The target is bacterial thioredoxin.

Target sequence: MTQQLTKEEFLEKVFNFEEKKDWEYQGDKPALIDFYADWCGPCKMVAPVLEEISEEYGDKMHVYKVNTDEQQELSMAFGIQSIPSLLFIPMGEKPQMAQGALPKETLLQAMKEVLKVE

Starting minibinder sequence: DRRELRREIRKLINLINNAEEIFDRAFRIHRAVFGEEDEDEEVARRRFRRFFERLFARMIRRQLERILRLLRAL

This is the structural model for those sequences.
């Protein structure tokens, strides 16, 4: 099941940008974050795919979501110009962003290539 | 109610008055996450400024729309 993050939860689980100058991912597994809004049709199409991925790969990665209307600071800092935007967070490397409501096959390929999850 | 309306107006004023500080903070975080070690900071800052201005304008518009909804409820 995907977990929605508040700012405080993002600081705790992903990156504490209030205490750290450089990227330092705080999670124990690779992560995928869905930046979305409730009014966004394409976001609603990708959400069930991400729930499937969360259920299938929950032991190997985290799947989070961030409501861009509620978390405007995060949205600006991460350069969210369009939604959905998906942030792929590997272990030990900087994250990468993909834009759009991607099909499941494309998401699985990106998970394999970027997160090393399959 | 009028107290909520005043609060939302104050938030808008604070956003406008603190735009540069908000920019600096967002840029620092963005560069920490996505920045490249050999990229010139001034070039990166200029690129981010164009992006930030669009997002900040959108944020201001949304705050104004919220204020207008509260006015109609009076």
């Amino acid at each position: 099941m995907t977990q929605q993050l508040t700012k405080e939860e993002f600081l705790e689980k992903v990156f504490n940008f209030e205490e750290k100058k450089d990227w330092e991912y705080q999670g124990d597994k690779p992560a995928l974050i869905d930046f979305y809004a409730d009014w966004c049709g394409p976001c609603k199409m990708v959400a069930p795919v991400l729930e499937e991925i969360s259920e299938e790969y929950g032991d190997k990665m985290h799947v989070y979501k961030v409501n861009t209307d509620e978390q405007q600071e995060l949205s600006m800092a991460f350069g969210i110009q369009s939604i959905p935007s998906l942030l792929f967070i590997p272990m030990g490397e900087k994250p990468q962003m993909a834009q759009g409501a991607l099909p499941k096959e494309t998401l699985l390929q990106a998970m394999k290539e970027v997160l090393k999850v399959e | 109610d009028r107290r909520e309306l005043r609060r939302e107006i104050r938030k808008l004023i604070n956003l406008i008055n603190n735009a540069e500080e908000i920019f600096d903070r967002a840029f620092r975080i963005h560069r920490a996450v996505f920045g490249e070690e050999d990229e010139d900071e001034e070039v990166a800052r200029r690129r981010f400024r164009r992006f930030f201005e669009r997002l900040f304008a959108r944020m201001i518009r949304r705050q104004l729309e919220r204020i207008l909804r509260l006015l109609r409820a009076l």

All structures here are computed, and every verdict on binding comes from a prediction about the interface, not a measurement.

## Round 1: Ile29→Val + His30→Phe

In the binder's first helix, Ile29 rests on target Phe17 and Ala77, and His30 on target Ala77 and Phe78. The double mutant ranks about level with the start, which remains the working design. Both new residues keep those partners, with Val29 adding target Phe78 and Phe30 adding target Gly79. A lost backbone hydrogen bond between binder Ala32 and target Trp23 may offset the extra packing.

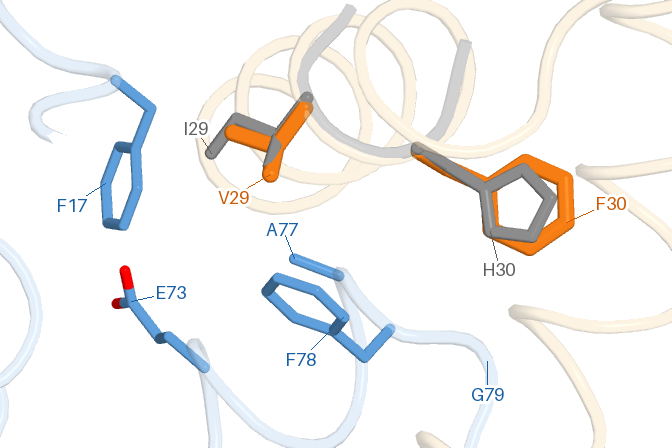
Ile29→Val + His30→Phe, with old side chains in gray, new ones in orange, and target Phe17, Glu73, Ala77, Phe78 and Gly79 in blue. Only one of the repeated predictions is pictured each time, with dashes for its possible hydrogen bonds; the text follows the consensus of the predictions, so the two can differ.

## Round 2: Arg25→Lys + Phe34→Val

Binder Arg25 forms salt bridges with target Glu18 and Glu73, while Phe34, at the end of the first helix, lies against target Phe78, Leu87 and Pro95. This pair ranks lower and is dropped. Lys25 preserves both bridges, but Val34 has no stable hold on the target. Losing the ring's hydrophobic packing is the likelier cause, although neither mutation is tested alone.

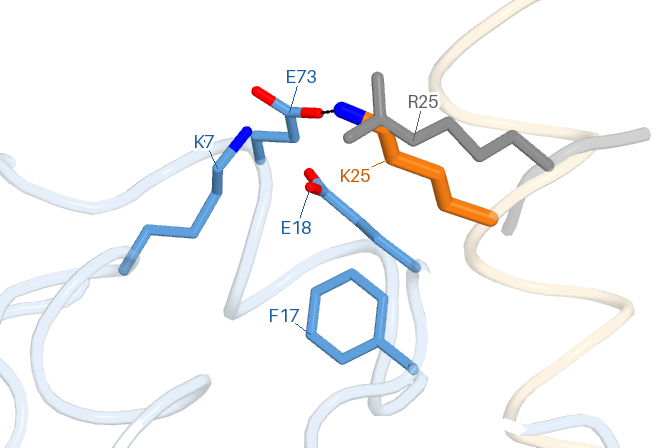
Arg25→Lys beside target Lys7, Phe17, Glu18 and Glu73.

## Round 3: Ala26→Tyr

Ala26, in the binder's first helix, only grazes target Ala77. With tyrosine the design ranks lower, so alanine stays. The ring reaches target Glu73, Met76 and Ala77, but binder Ala32 loses its contact with target Phe15 and its backbone bond to target Trp23. The added bulk may lever the end of the helix out of position.

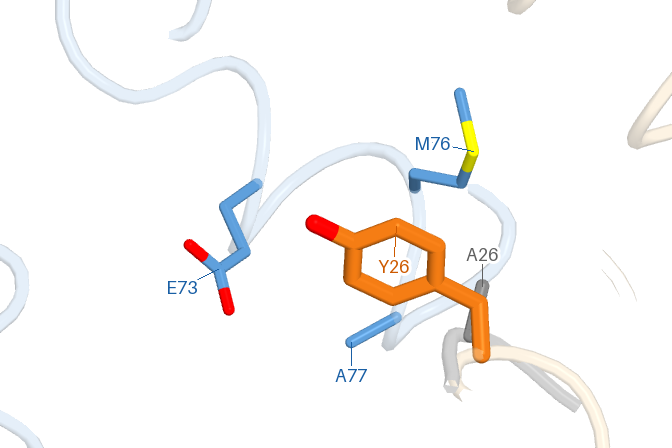
Ala26→Tyr with target Glu73, Met76 and Ala77.

## Round 4: Phe51→Gln

In the binder's second helix, Phe51 covers a target loop at Gly79, Ile80 and Gln81. The mutant ranks higher and becomes the working design. Gln51 hydrogen-bonds to the backbone of target Gly79, binder Leu55 also meets that glycine, and binder Phe56 reaches target Met76. Binder Arg54 gives up its bond to target Gln81. Removing the large ring plausibly lets the helix settle better, with possible help from the new hydrogen bond.

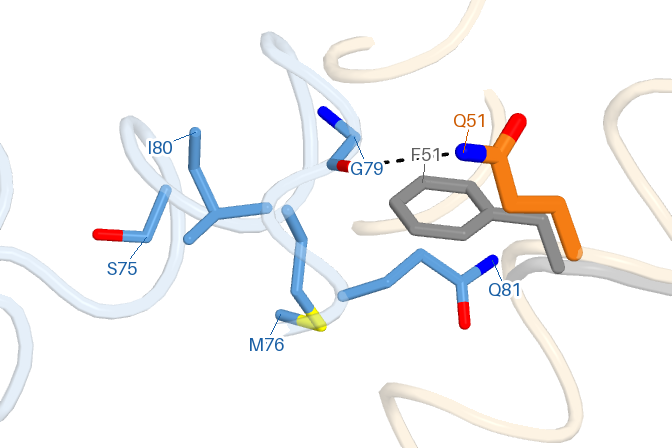
Phe51→Gln near target Ser75, Met76, Gly79, Ile80 and Gln81.

## Round 5: Arg62→Lys

Farther along the binder's second helix, Arg62 leans on target Trp39. Lysine ranks lower and is not kept. It still touches the tryptophan and even forms a salt bridge with target Asp69, so the contacts do not readily explain the decline. Arginine's flat guanidinium group may suit an aromatic neighbour better.

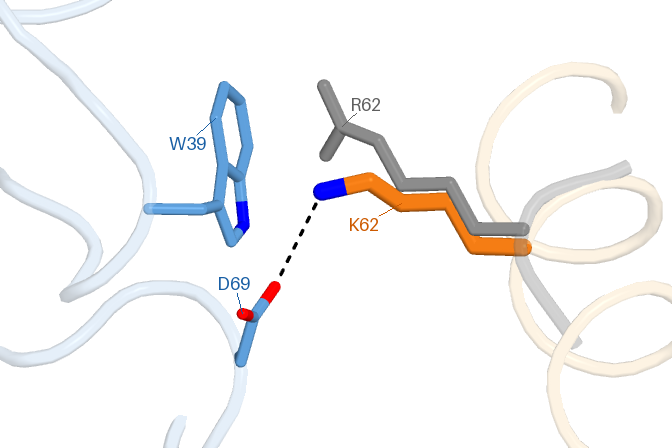
Arg62→Lys beside target Trp39 and Asp69.

## Round 6: Arg28→Tyr + Arg54→Lys

Binder Arg28 hydrogen-bonds to the backbone of target Phe17, and binder Arg54 just brushes target Gln81. Together the mutations rank lower, and both arginines remain. Tyr28 bonds instead to the backbone of target Lys20 and Lys21 and lies against the latter, while Lys54 finds no lasting partner. The original backbone bond may be the more useful one, but the two effects cannot be separated.

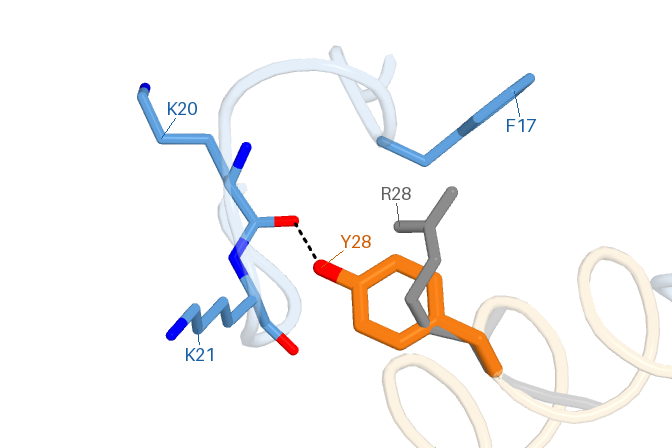
Arg28→Tyr with target Phe17, Lys20 and Lys21.

## Round 7: Val33→Glu

Near the end of the binder's first helix, Val33 sits among target Phe15, Trp23, Phe78 and Pro95. The glutamate variant ranks far lower and is discarded. Of those four partners it keeps only Phe78 and Pro95, and neighbouring binder Phe34 comes away from target Phe78 and Leu87. A carboxylate is costly to strip of water, and this nonpolar pocket probably offers little in return.

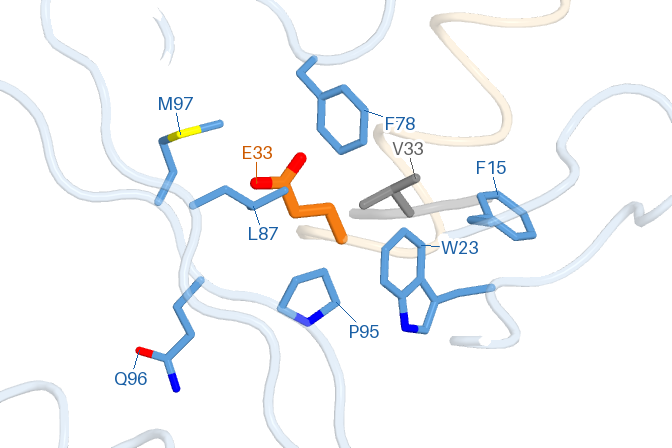
Val33→Glu among target residues including Phe15, Trp23, Phe78, Leu87 and Pro95.

## Round 8: Val33→Ala + Gln51→Leu

Binder Val33 occupies that same aromatic pocket, and binder Gln51 bonds to the backbone of target Gly79. The combination ranks higher, and both mutations enter the working design. Ala33 touches only target Trp23 and Pro95, but binder Ile29 gains target Phe78 and binder Phe34 gains target Pro95. Leu51 trades the hydrogen bond for packing against target Gln81, and binder Arg58 bonds to the backbone of target Ile80. A smaller residue at 33 may let its neighbours seat more closely, though either mutation could account for the gain.

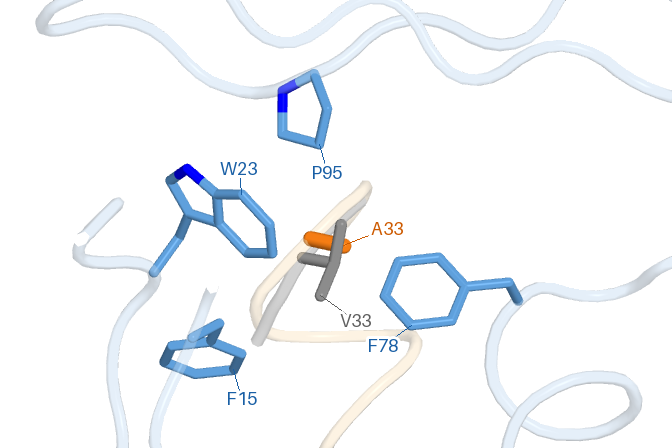
Val33→Ala with target Phe15, Trp23, Phe78 and Pro95.

## Round 9: Asn14→Arg

Asn14, in the binder's first helix, makes no persistent contact with the target. The ranking hardly moves, and the working design keeps asparagine. Arginine finds no partner either, which suggests that this position lies outside the interface.

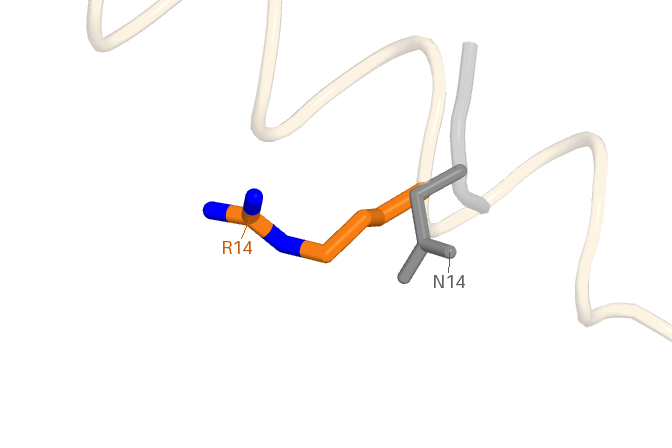
Asn14→Arg, with no target residue near enough to be shown.

## Round 10: Leu55→Gln

From the binder's second helix, Leu55 presses against target Met76, Gly79 and Gln81. Glutamine ranks far lower, so leucine is retained. Gln55 hydrogen-bonds to the backbone of target Ser75 and Ile80 and still packs in the site, but binder Phe56 loses target Met76, and binder His30 loses its bond to the backbone of target Ala77. The new bonds probably fail to repay the cost of burying an amide where leucine fits well.

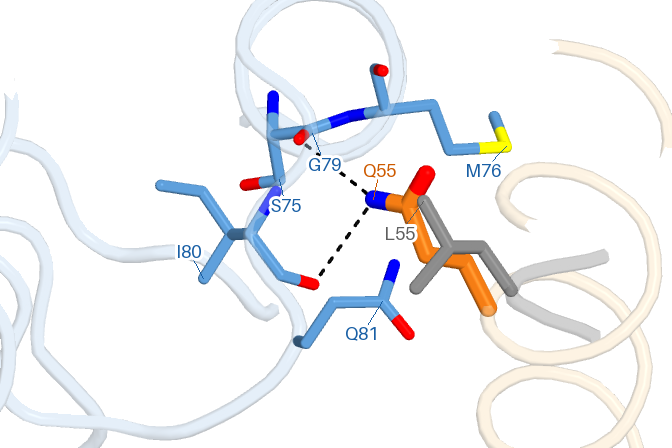
Leu55→Gln among target Ser75, Met76, Gly79, Ile80 and Gln81.

## Round 11: Arg66→Leu

Arg66, late in the binder's second helix, only skims target Asp69 and Gln72. The result is a near tie, and the mutation is not carried forward. Leu66 makes no stable contact, although binder Gln63 picks up a hydrogen bond to target Gln72. This edge position appears to contribute little.

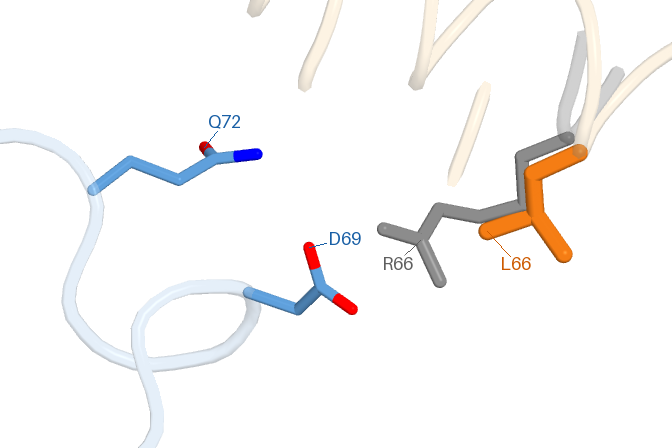
Arg66→Leu near target Asp69 and Gln72.

## Round 12: Phe56→His

Binder Phe56 lies against target Met76. With histidine in its place, the variant ranks higher and takes over as the working design. The smaller, more polar ring keeps the methionine contact. Elsewhere, binder Lys11 gains a hydrogen bond to the backbone of target Asp69 and a salt bridge with target Glu70, although binder Glu8 also comes near that like charge. The benefit may therefore be indirect, arising from a small shift in how the binder sits.

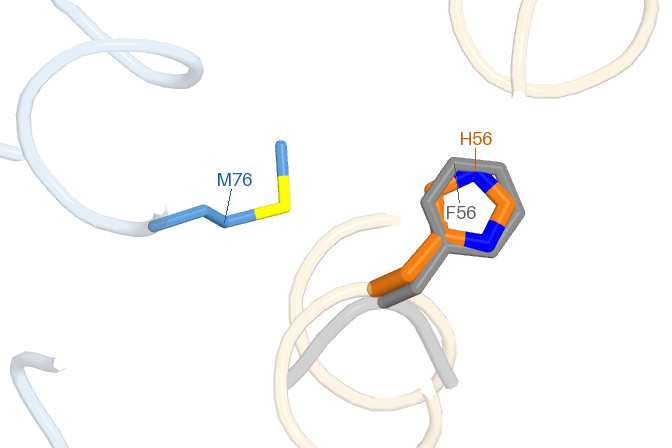
Phe56→His beside target Met76.

## Round 13: Arg58→Glu

Binder Arg58 now lies along target Gln81 and hydrogen-bonds to its backbone. Reversing the charge leaves the rank essentially unchanged, and arginine stays. Glu58 has no regular contact with the target, so the arginine's bond seems dispensable, perhaps because water readily replaces it.

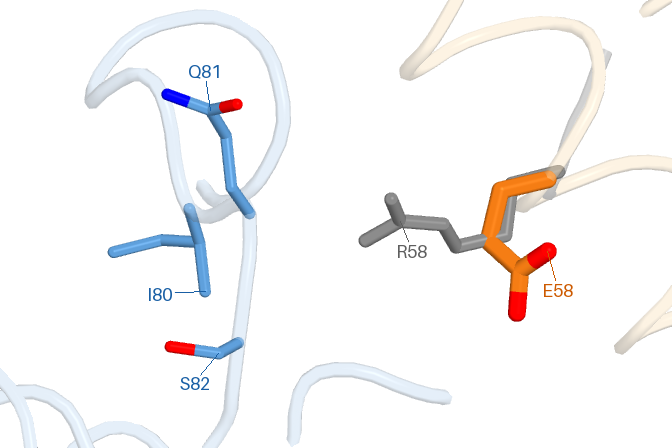
Arg58→Glu near target Ile80, Gln81 and Ser82.

## Round 14: Leu55→Ile

Binder Leu55, still against target Met76, Gly79 and Gln81, is exchanged for its isomer. This design ranks lower and is set aside. Ile55 keeps all three partners and adds target Ile80, yet binder Lys11 and His30 lose their hydrogen bonds to the target backbone. Taken with the glutamine result, this suggests that shape matters as well as hydrophobicity, since isoleucine branches closer to the main chain.

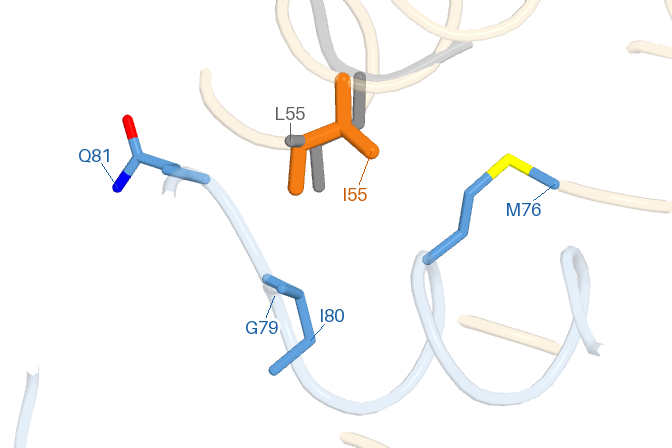
Leu55→Ile with target Met76, Gly79, Ile80 and Gln81.

## Round 15: Ala26→Leu

In the working design, binder Ala26 nestles against target Ala77. The leucine mutant ranks far lower and is dropped. Like tyrosine before it, Leu26 touches target Glu73, Met76 and Ala77 while more distant contacts fail, this time those of binder Lys11 with target Asp69 and Glu70. Both results imply that the binder and target helices pass too closely here for a large side chain.

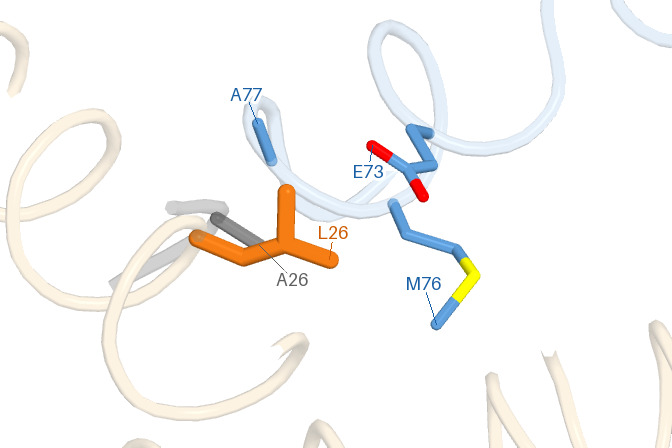
Ala26→Leu beside target Glu73, Met76 and Ala77.

## Round 16: Leu15→Pro + Arg31→Lys

In the binder's first helix, Leu15 rests on target Gln72 and Arg31 makes glancing contact with target Lys94. The pair ranks far lower, leaving the working design as it is. Lys31 remains marginal, Pro15 loses the glutamine contact, and binder Lys11 again parts from target Asp69 and Glu70. Proline, which lacks the backbone NH that a helix needs, is the probable cause, though it is not tested alone.

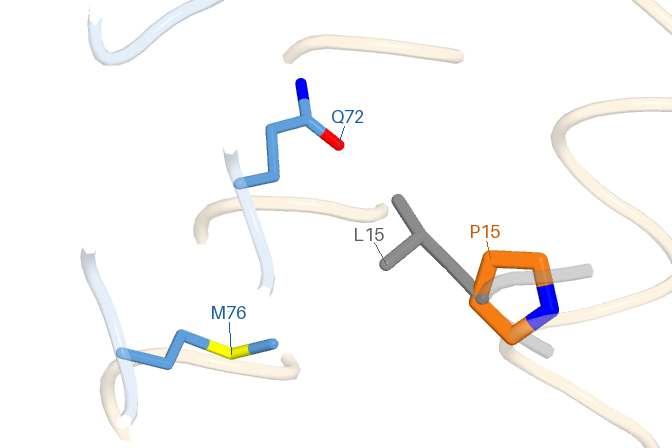
Leu15→Pro near target Gln72 and Met76.

## The final design and what the predictions favor

The best design is that of round 12. It differs from the start by Val33→Ala + Phe51→Leu + Phe56→His, ranks far higher, and has a confidently predicted interface.

Final sequence: DRRELRREIRKLINLINNAEEIFDRAFRIHRAAFGEEDEDEEVARRRFRRLFERLHARMIRRQLERILRLLRAL

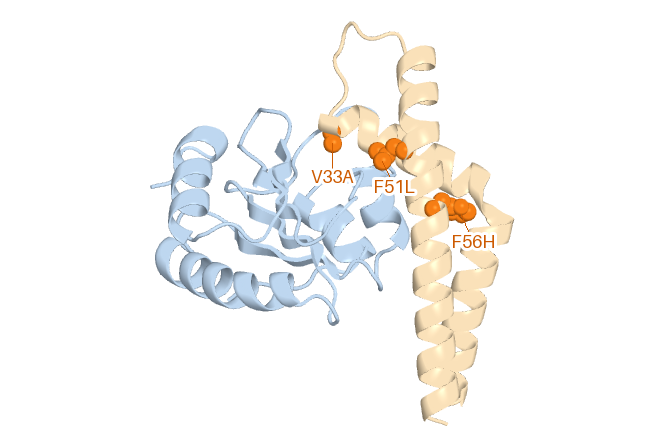
The whole final complex, with the target in pale blue, the binder in pale orange and side chains that differ from the start as orange spheres.

The predictions favor a closely fitted, largely nonpolar surface over target Met76, Ala77 and Phe78 and the adjoining aromatic pocket. On the binder's first helix, that means alanine at 26, an aliphatic residue at 29, a small nonpolar one at 33 and probably phenylalanine at 34. On the second, leucine is preferred at 55 and histidine over phenylalanine at 56. Position 51 fares better without its ring, as glutamine or, alongside Ala33, as leucine.

Polar contacts surround this core. Binder Lys11 and Arg25 pair with target Glu70 and Glu73, respectively, and binder His30 bonds to the backbone of target Ala77. Arginine is favored over lysine at binder position 62, beside target Trp39, whereas binder positions 14, 58 and 66 tolerate the substitutions tried.

The changes to avoid in the binder are bulk at 26, a negative charge at 33, a polar or β-branched residue at 55 and, most likely, proline within the first helix. Extra contacts at one position are a poor guide to predicted binding when they come at the expense of the fit elsewhere.